Researcher: How can one nanobody suit both an exposed hydrophobic helix and a neighbouring cluster of aspartates around a strand? That is the problem posed by our target, a bacterial polymerase beta nucleotidyltransferase domain-containing protein.

Target sequence: MSKIYTVPELQSVLSPIFRANGVRKATLFGSYAKGVATASSDVDLLVDSGLRGLAFFGLLEQVTEALDTPVDLIDVSQVETGSEIAREIQKSGVALFEQ

Starting nanobody: EVQLVESGGGLVQPGGSLRLSCAASGRIISINMSAWYRQAPGKGRELVAGITSDGSTEYADSVKGRFTISRDNAKNTLYLQMNSLRPEDTAVYYCAAIIRIPDDRVPGRPKQKLYWGQGTLVTVSS

The predicted pose of the binder on its target:
């Protein structure tokens, strides 16, 4: 059973990892951003990372390990304009990190 | 529901070869990239080899020229061919992948998550 994080807890755990990996910005979305997360909820993250390939794999590994909970991690380069995810982020996204 | 299952581990003498397989099953939209990691007893887990969806590969320095990562996209299966094995290669080998899966609550919005296999033991003993 996963812990239910608060936004400040997410910021505290993830900011060092984002900084170490050169992430420019991170936005929380989904159930956590809407304040309706449960113990079974993924942590849904959008990052502007500039990472590709194994570097992106490493970022997702580090975030998943640090939170010990399922993480859905997407880079801004993977988000299409007008998509469901773009609309959700615009509507209810919560900034976690910015360089 | 997504599972990664490794096979092909075993005991082999130095200089020998093994071929590891990792089969992915479950409700999978696509596999973004895959990797083999290994963990020796009492040590941290380390990256061995990775392969992206476009076929680009990367290897740890300690295995370059001896190990080859490959995949069969039709079967959602990842392979690691290990040649010229050394006692230092003794470890549990883990398959890992970044996989896009359906989101049952929001159709058309895939999630992208990291999955691990259970591990397969490779022992290289003189």
């Amino acid at each position: 059973m996963s812990k239910i994080y608060t936004v400040p807890e997410l910021q505290s755990v993830l900011s060092p990892i984002f900084r170490a990996n050169g992430v420019r910005k991170a936005t929380l979305f989904g159930s956590y951003a809407k304040g309706v997360a449960t113990a079974s909820s993924d942590v849904d993250l959008l990052v502007d990372s500039g990472l590709r390939g194994l570097a992106f794999f490493g970022l997702l590994e580090q975030v998943t390990e640090a939170l010990d909970t399922p993480v859905d991690l997407i880079d801004v380069s993977q988000v299409e304009t007008g998509s469901e995810i773009a609309r959700e982020i615009q509507k209810s996204g919560v900034a976690l990190f910015e360089q | 529901e997504v599972q990664l299952v490794e096979s092909g581990g075993g005991l082999v003498q130095p200089g020998g070869s093994l071929r590891l397989s990792c089969a992915a099953s479950g409700r999978i939209i696509s596999i973004n990239m895959s990797a083999w990691y290994r963990q020796a007893p009492g040590k941290g887990r380390e990256l061995v080899a990775g392969i992206t969806s476009d076929g680009s590969t990367e290897y740890a320095d300690s295995v370059k020229g001896r190990f080859t990562i490959s995949r069969d996209n039709a079967k959602n299966t990842l392979y690691l061919q290990m040649n010229s094995l050394r006692p230092e290669d003794t470890a549990v080998y883990y398959c890992a992948a970044i996989i896009r899966i359906p989101d049952d609550r929001v159709p058309g919005r895939p999630k992208q998550k990291l999955y691990w296999g259970q591990g397969t033991l490779v022992t290289v003993s003189s």

Modeller: Every structure and outcome here is computed, with nothing measured at the bench. Numbering is sequential along each chain, not by an antibody scheme. Substitutions are always in the binder, and each mutant is built on and compared with the running best, initially this starting design.

Researcher: Take S34N, K113N and L114Q. S34 grazes target F57, K113 forms a salt bridge with target D42, and L114 rests against target F57, L60 and E61.

Modeller: Predicted affinity falls sharply. No reliable pose emerges, so I can only suspect the loss of a charge pair and a hydrophobic contact together.

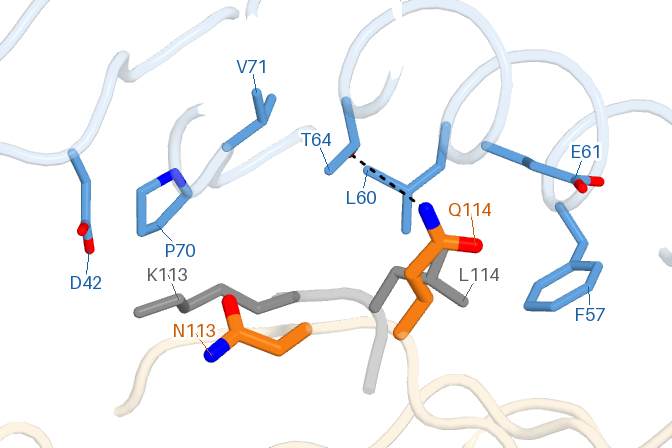
L114Q and K113N near target D42, F57, L60 and E61, with old side chains gray, new ones orange and target residues blue. Throughout, dashed lines are the polar contacts of just the one model drawn; the text counts only contacts that most of the models share.

Researcher: What about A35E, A97Y and Q112N? A35 contacts target F57, which A97 brushes. Q112 hydrogen-bonds to target D72, L73 and Q78.

Modeller: This scores far below the start, without a trustworthy pose. Charge or bulk beside that phenylalanine could be responsible, as could the shorter amide at 112.

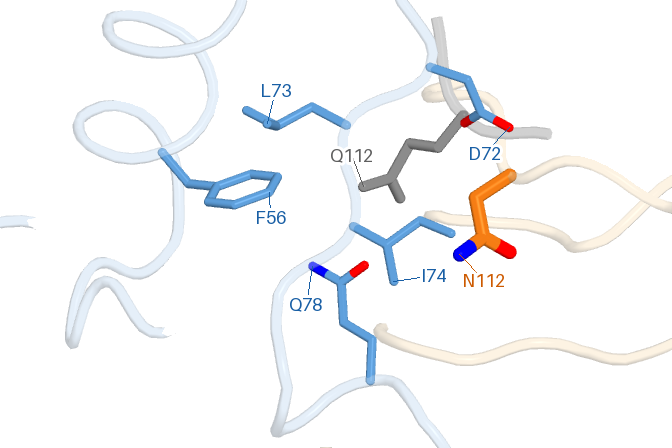
Q112N beside target D72, L73 and Q78.

Researcher: And M33L, D54F and A97P? M33 lies against target G53 and F57, A97 skims that ring, and binder D54 has no regular partner.

Modeller: Predicted binding is much weaker, and the nanobody cannot be placed with confidence. Proline might distort the base of CDR3, but its effect is not isolated.

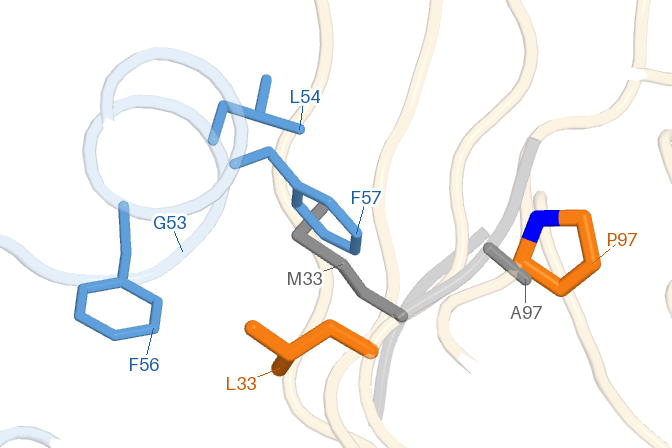
M33L and A97P near target G53 and F57.

Researcher: Consider G50A, D54T, E58R and R109Y. G50 grazes target L54, E58 leans on it, and binder D54 is free. R109 touches target F29 and pairs with target D44 and D72.

Modeller: The modelled interface deteriorates badly. Y109 trades those contacts for target I74 and I85, while the other three change little. The damage cannot be assigned to one substitution.

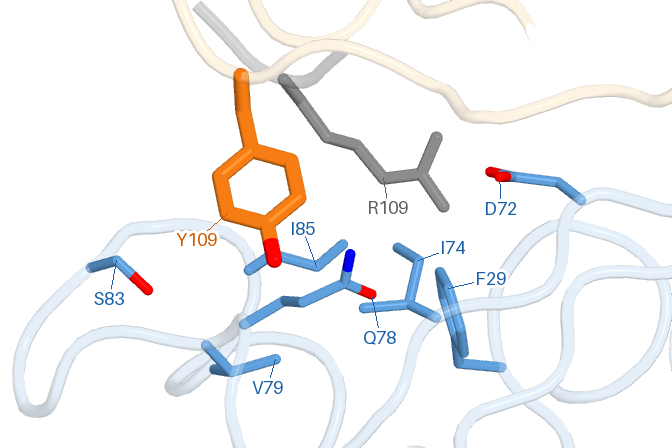
R109Y among target F29, D72, I74 and I85.

Researcher: What does V106Y do? This CDR3 valine makes no lasting contact.

Modeller: Predicted affinity rises, making this the running best. Y106 lies along target E84, I85 and E88 and hydrogen-bonds to E88, probably reaching a helix that valine is too short to engage. Binder R105 also pairs with target D72, though binder D103 approaches that like charge and K111 loses its bridge to target D44.

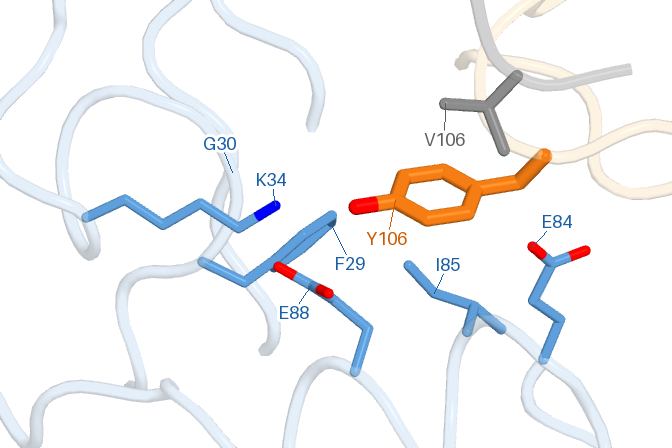
V106Y beside target E84, I85 and E88.

Researcher: Then M33D, S34G, E58R and Y106P? The first three sit by target G53, L54 and F57, and Y106 has those helix contacts.

Modeller: They are predicted to impair binding severely. No dependable pose results. Plausibly aspartate suits the hydrophobic patch poorly, and proline cannot replace the tyrosine's reach.

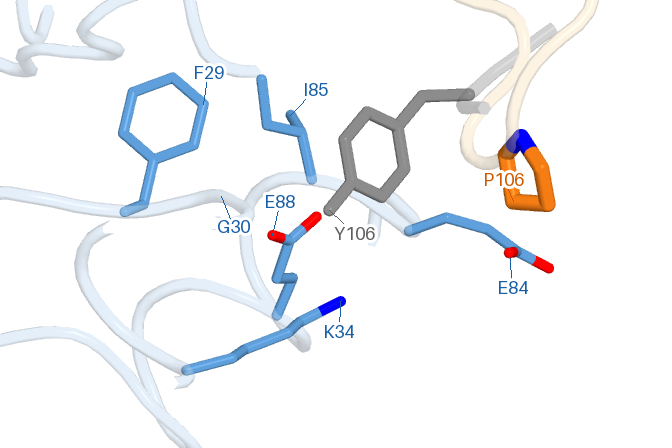
Y106P near target E84, I85 and E88.

Researcher: How about E58V alone, where glutamate leans on target L54?

Modeller: Predicted binding is essentially unchanged, so E58 stays. Valine touches the same leucine, suggesting that this contact needs no charge. Elsewhere, binder R45 gains salt bridges to target E61 and E65.

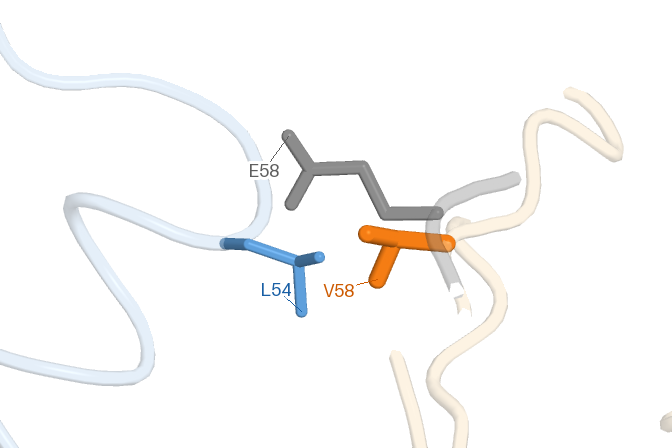
E58V against target L54.

Researcher: And L114H, at the leucine resting on target F57, L60 and E61?

Modeller: Predicted affinity falls steeply. Histidine keeps those neighbours, but binder Q112 loses its backbone-to-backbone bond with target L73, and R105 its bridge to target D72. A polar ring probably fits this patch poorly and shifts the loop.

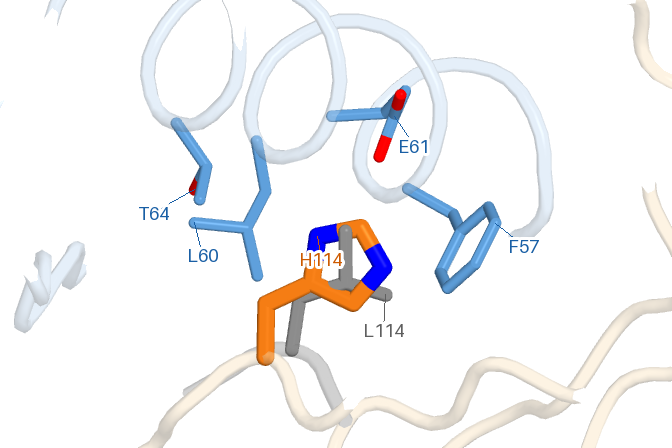
L114H against target F57, L60 and E61.

Researcher: Take G50N, R109K, K111N and L114K. G50 skims target L54, R109 meets target F29, I85 and D72, K111 bridges to target D42, and L114 covers the hydrophobic helix.

Modeller: The mutant scores far below the running best. K109 keeps its salt bridge, but N50 makes no stable contact, N111 loses target D42, and K114 only brushes target E61 and E65. Losing leucine again likely contributes.

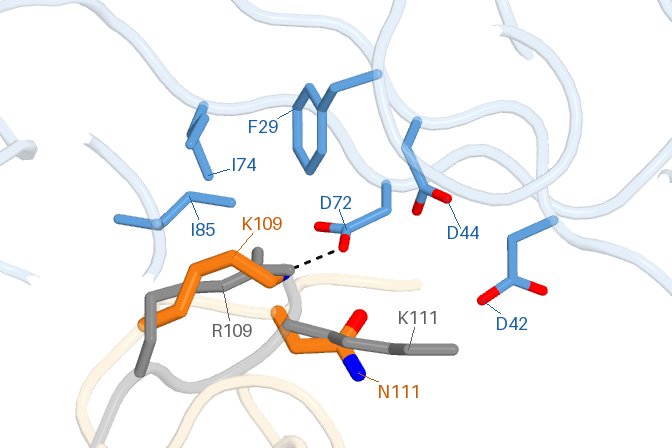
R109K and K111N near target F29, D42 and D72.

Researcher: What of I51L, T52A and R109G? I51 grazes target L54, T52 contacts target G53, and R109 pairs with target D72.

Modeller: Predicted binding is far weaker. L51 and A52 touch only lightly, G109 disengages, and binder Q112 loses its backbone pairing with target L73. Glycine may loosen CDR3, though the CDR2 changes could also matter.

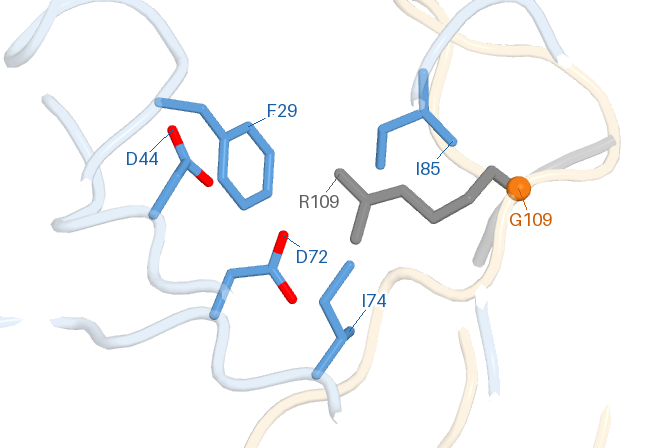
R109G near target F29, D72 and I85.

Researcher: Now M33A, R100H, Y106V and K113Y. M33 touches target G53 and F57, R100 is unengaged, Y106 lies along target E84, I85 and E88, and K113 bridges to target D42.

Modeller: The modelled interface deteriorates greatly. A33 keeps only target F57, V106 just brushes target E84, and H100 stays free. Y113 hydrogen-bonds to target D42 and spreads over P70 to D72. Reduced packing at 106 and 33 is a plausible cause.

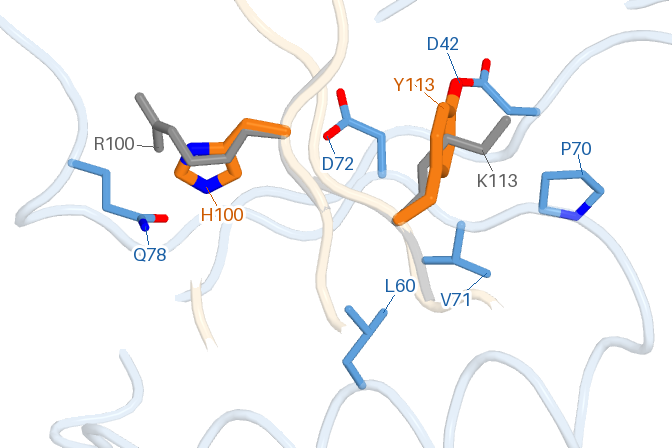
K113Y and R100H with target D42, P70, D72 and Q78.

Researcher: And M33F, G50L, A96Y and L114W? G50 borders target L54, and the others all contact target F57.

Modeller: Predicted affinity falls a long way, leaving no convincing pose. Enlarging all four side chains probably overcrowds the surface that receives the helix.

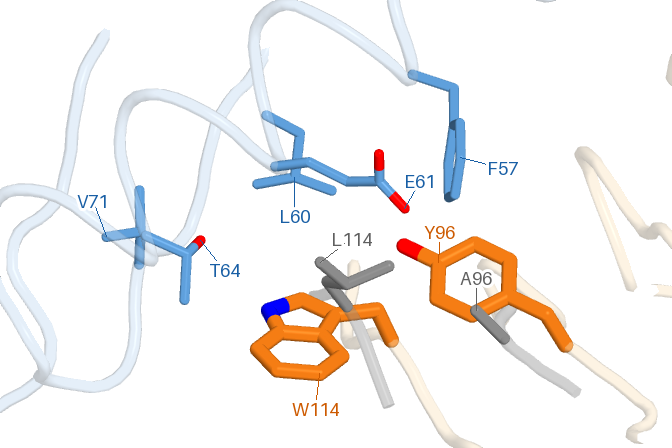
L114W and A96Y around target F57, L60 and E61.

Researcher: Consider S34R, A35P, I98T and Q112L. The first three adjoin target F57, I98 also reaches target L60, and Q112 hydrogen-bonds to the target strand.

Modeller: These are predicted to impair binding heavily. R34 has no partner, P35 and T98 contact only target F57, and L112 makes glancing contacts without hydrogen bonds. Both the helix and the strand seem less well held.

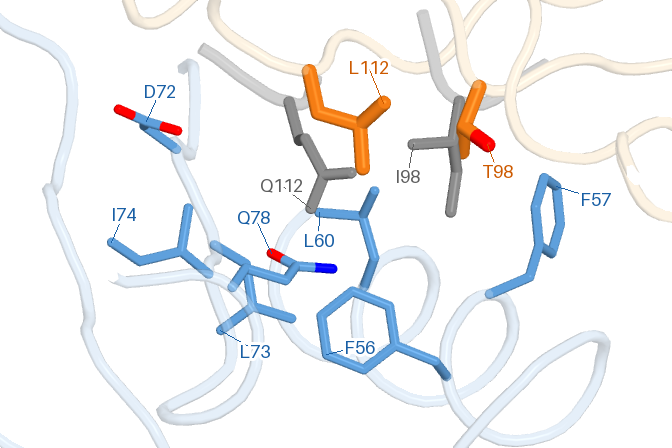
Q112L and I98T near target F57, L60, L73 and Q78.

Researcher: What about E58Y, A96F and Q112F? E58 contacts target L54, A96 target F57, and Q112 target D72, L73 and Q78.

Modeller: It scores far below the running best. Y58 disengages, F96 merely skims target E61, and F112 leaves the strand for target F57. Aromatic bulk apparently cannot make up for the lost hydrogen bonds and close fit.

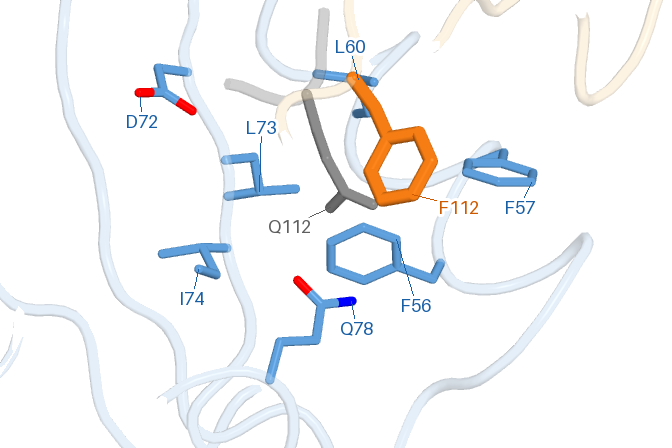
Q112F among target F57, D72, L73 and Q78.

Researcher: Take M33V, R100Q and K113F. M33 meets target G53 and F57, R100 is free, and K113 touches target D72 while bridging to D42.

Modeller: Predicted binding is stronger, and all three carry forward. V33 adds target L54, Q100 brushes target Q78, and F113 covers target D42, P70, V71 and D72. Broader packing may help, but no substitution can be credited separately.

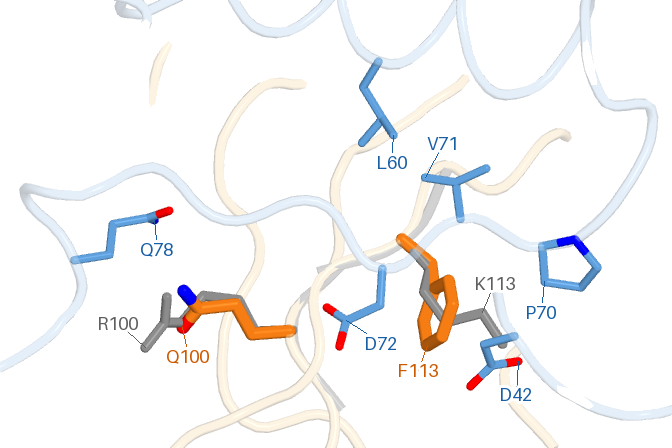
K113F and R100Q with target D42, P70, D72 and Q78.

Researcher: Then V33Y, K111R and Q112M? V33 contacts target G53, L54 and F57, K111 pairs with target D42, and Q112 bonds to the strand.

Modeller: The modelled interface deteriorates sharply. R111 bridges to target D42, D44 and D72, yet M112 swaps its hydrogen bonds for target F56, F57 and L60. Y33 loses target G53, and binder A35 and Y37 lose target F57. Extra salt bridges seem unable to offset the disturbed fit.

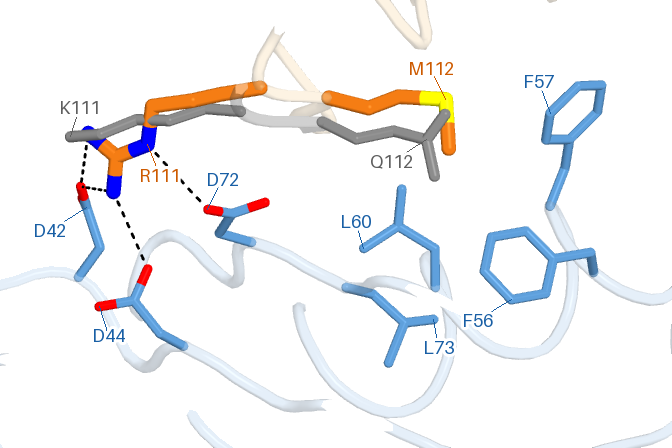
Q112M and K111R near target D42, D44, F57 and D72.

Researcher: And Q112V alone? Glutamine's backbone bonds to target D72 and L73, and its side chain to target Q78 and the L73 backbone.

Modeller: Predicted affinity falls greatly. Valine keeps the main-chain bonds and touches target I74, but cannot supply the side-chain bonds. That points to the amide itself as important.

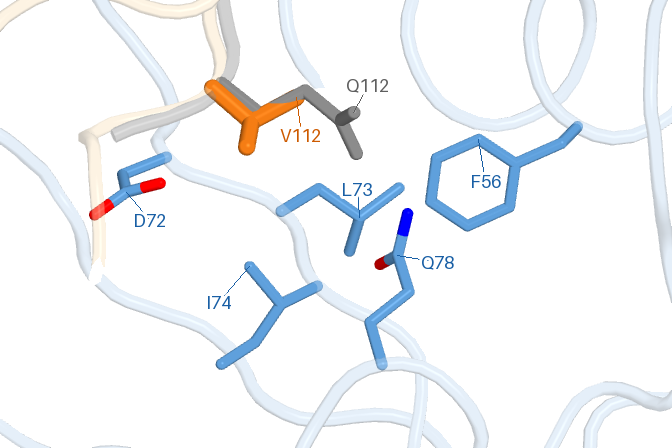
Q112V beside target D72, L73, I74 and Q78.

Researcher: What of N32S, V33T, I98M and F113K? N32 is free, V33 meets target G53, L54 and F57, I98 touches target F56, F57 and L60, and F113 covers target D42 and P70 to D72.

Modeller: The set is predicted to improve binding and becomes the running best. S32 stays free, T33 keeps target L54 and F57, M98 retains isoleucine's partners, and K113 regains its bridge to target D42. Binder L114 adds target T64, while A96 loses target F57. The restored charge or methionine's flexibility might explain the gain.

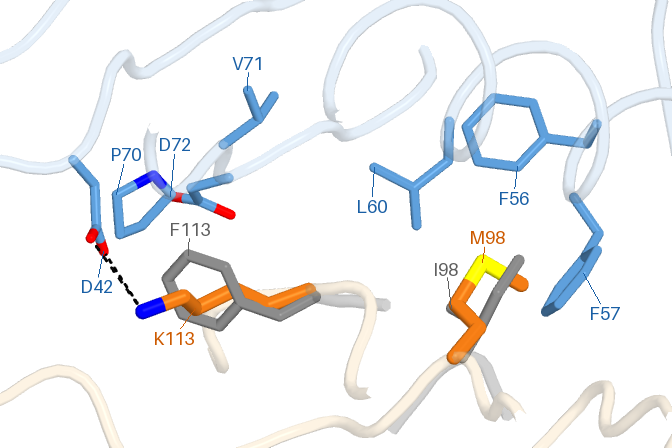
F113K and I98M with target D42, F56, F57 and L60.

Researcher: How about R109A? The arginine touches target F29 and I85 and pairs with target D72.

Modeller: It scores about level, so R109 stays. Alanine keeps target I85, and binder Y106 picks up target F29. This salt bridge appears dispensable here, perhaps because binder R105 pairs with the same aspartate.

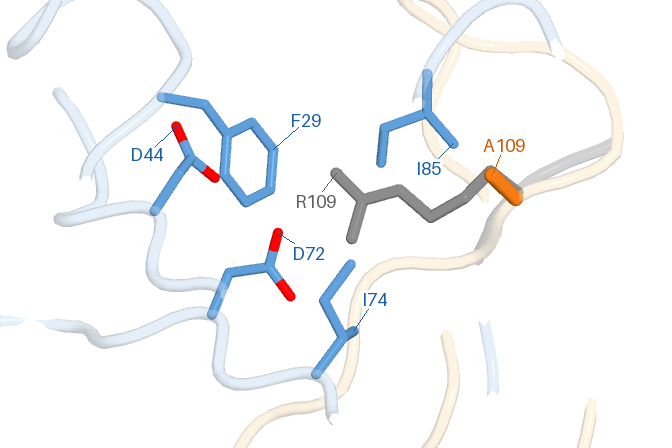
R109A near target F29, D72 and I85.

Researcher: Which design ranks highest overall?

Modeller: The one differing from the start by N32S, M33T, I98M, R100Q and V106Y. Its predicted binding is far stronger, and its interface is confidently modelled.

Its sequence: EVQLVESGGGLVQPGGSLRLSCAASGRIISISTSAWYRQAPGKGRELVAGITSDGSTEYADSVKGRFTISRDNAKNTLYLQMNSLRPEDTAVYYCAAMIQIPDDRYPGRPKQKLYWGQGTLVTVSS

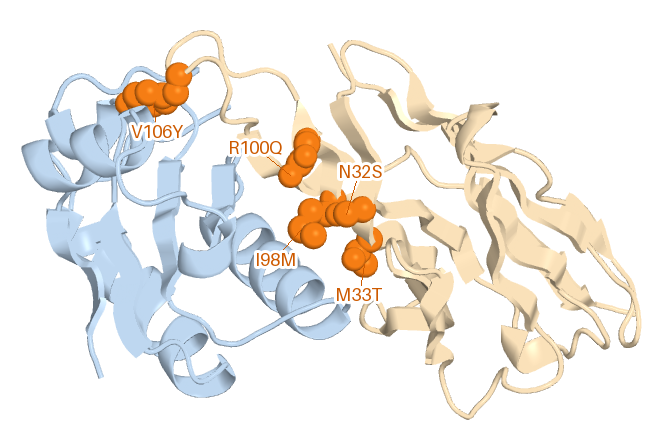
The whole complex, with the target pale blue, the binder pale orange and side chains that differ from the start as orange spheres.

Researcher: So what does this target want from a binder?

Modeller: Around target L54, F57 and L60, the predictions favor a close, largely nonpolar fit: leucine at binder 114, methionine or isoleucine at 98, and a modest side chain such as threonine or valine at 33, supported by A35 and Y37. At the strand they favor glutamine at 112, bonding through both backbone and amide. Tyrosine at 106 reaches the helix bearing target I85 and E88. Binder R105, K111 and K113 complement the aspartates, although phenylalanine at 113 also appears in an improved mutant, and positions 58 and 109 each tolerate a smaller, neutral residue.

The predictions argue against replacing Q112 or putting a polar residue at 114. Less certainly, since these changes come in groups, they disfavor charge, proline or extra aromatic bulk around target F57.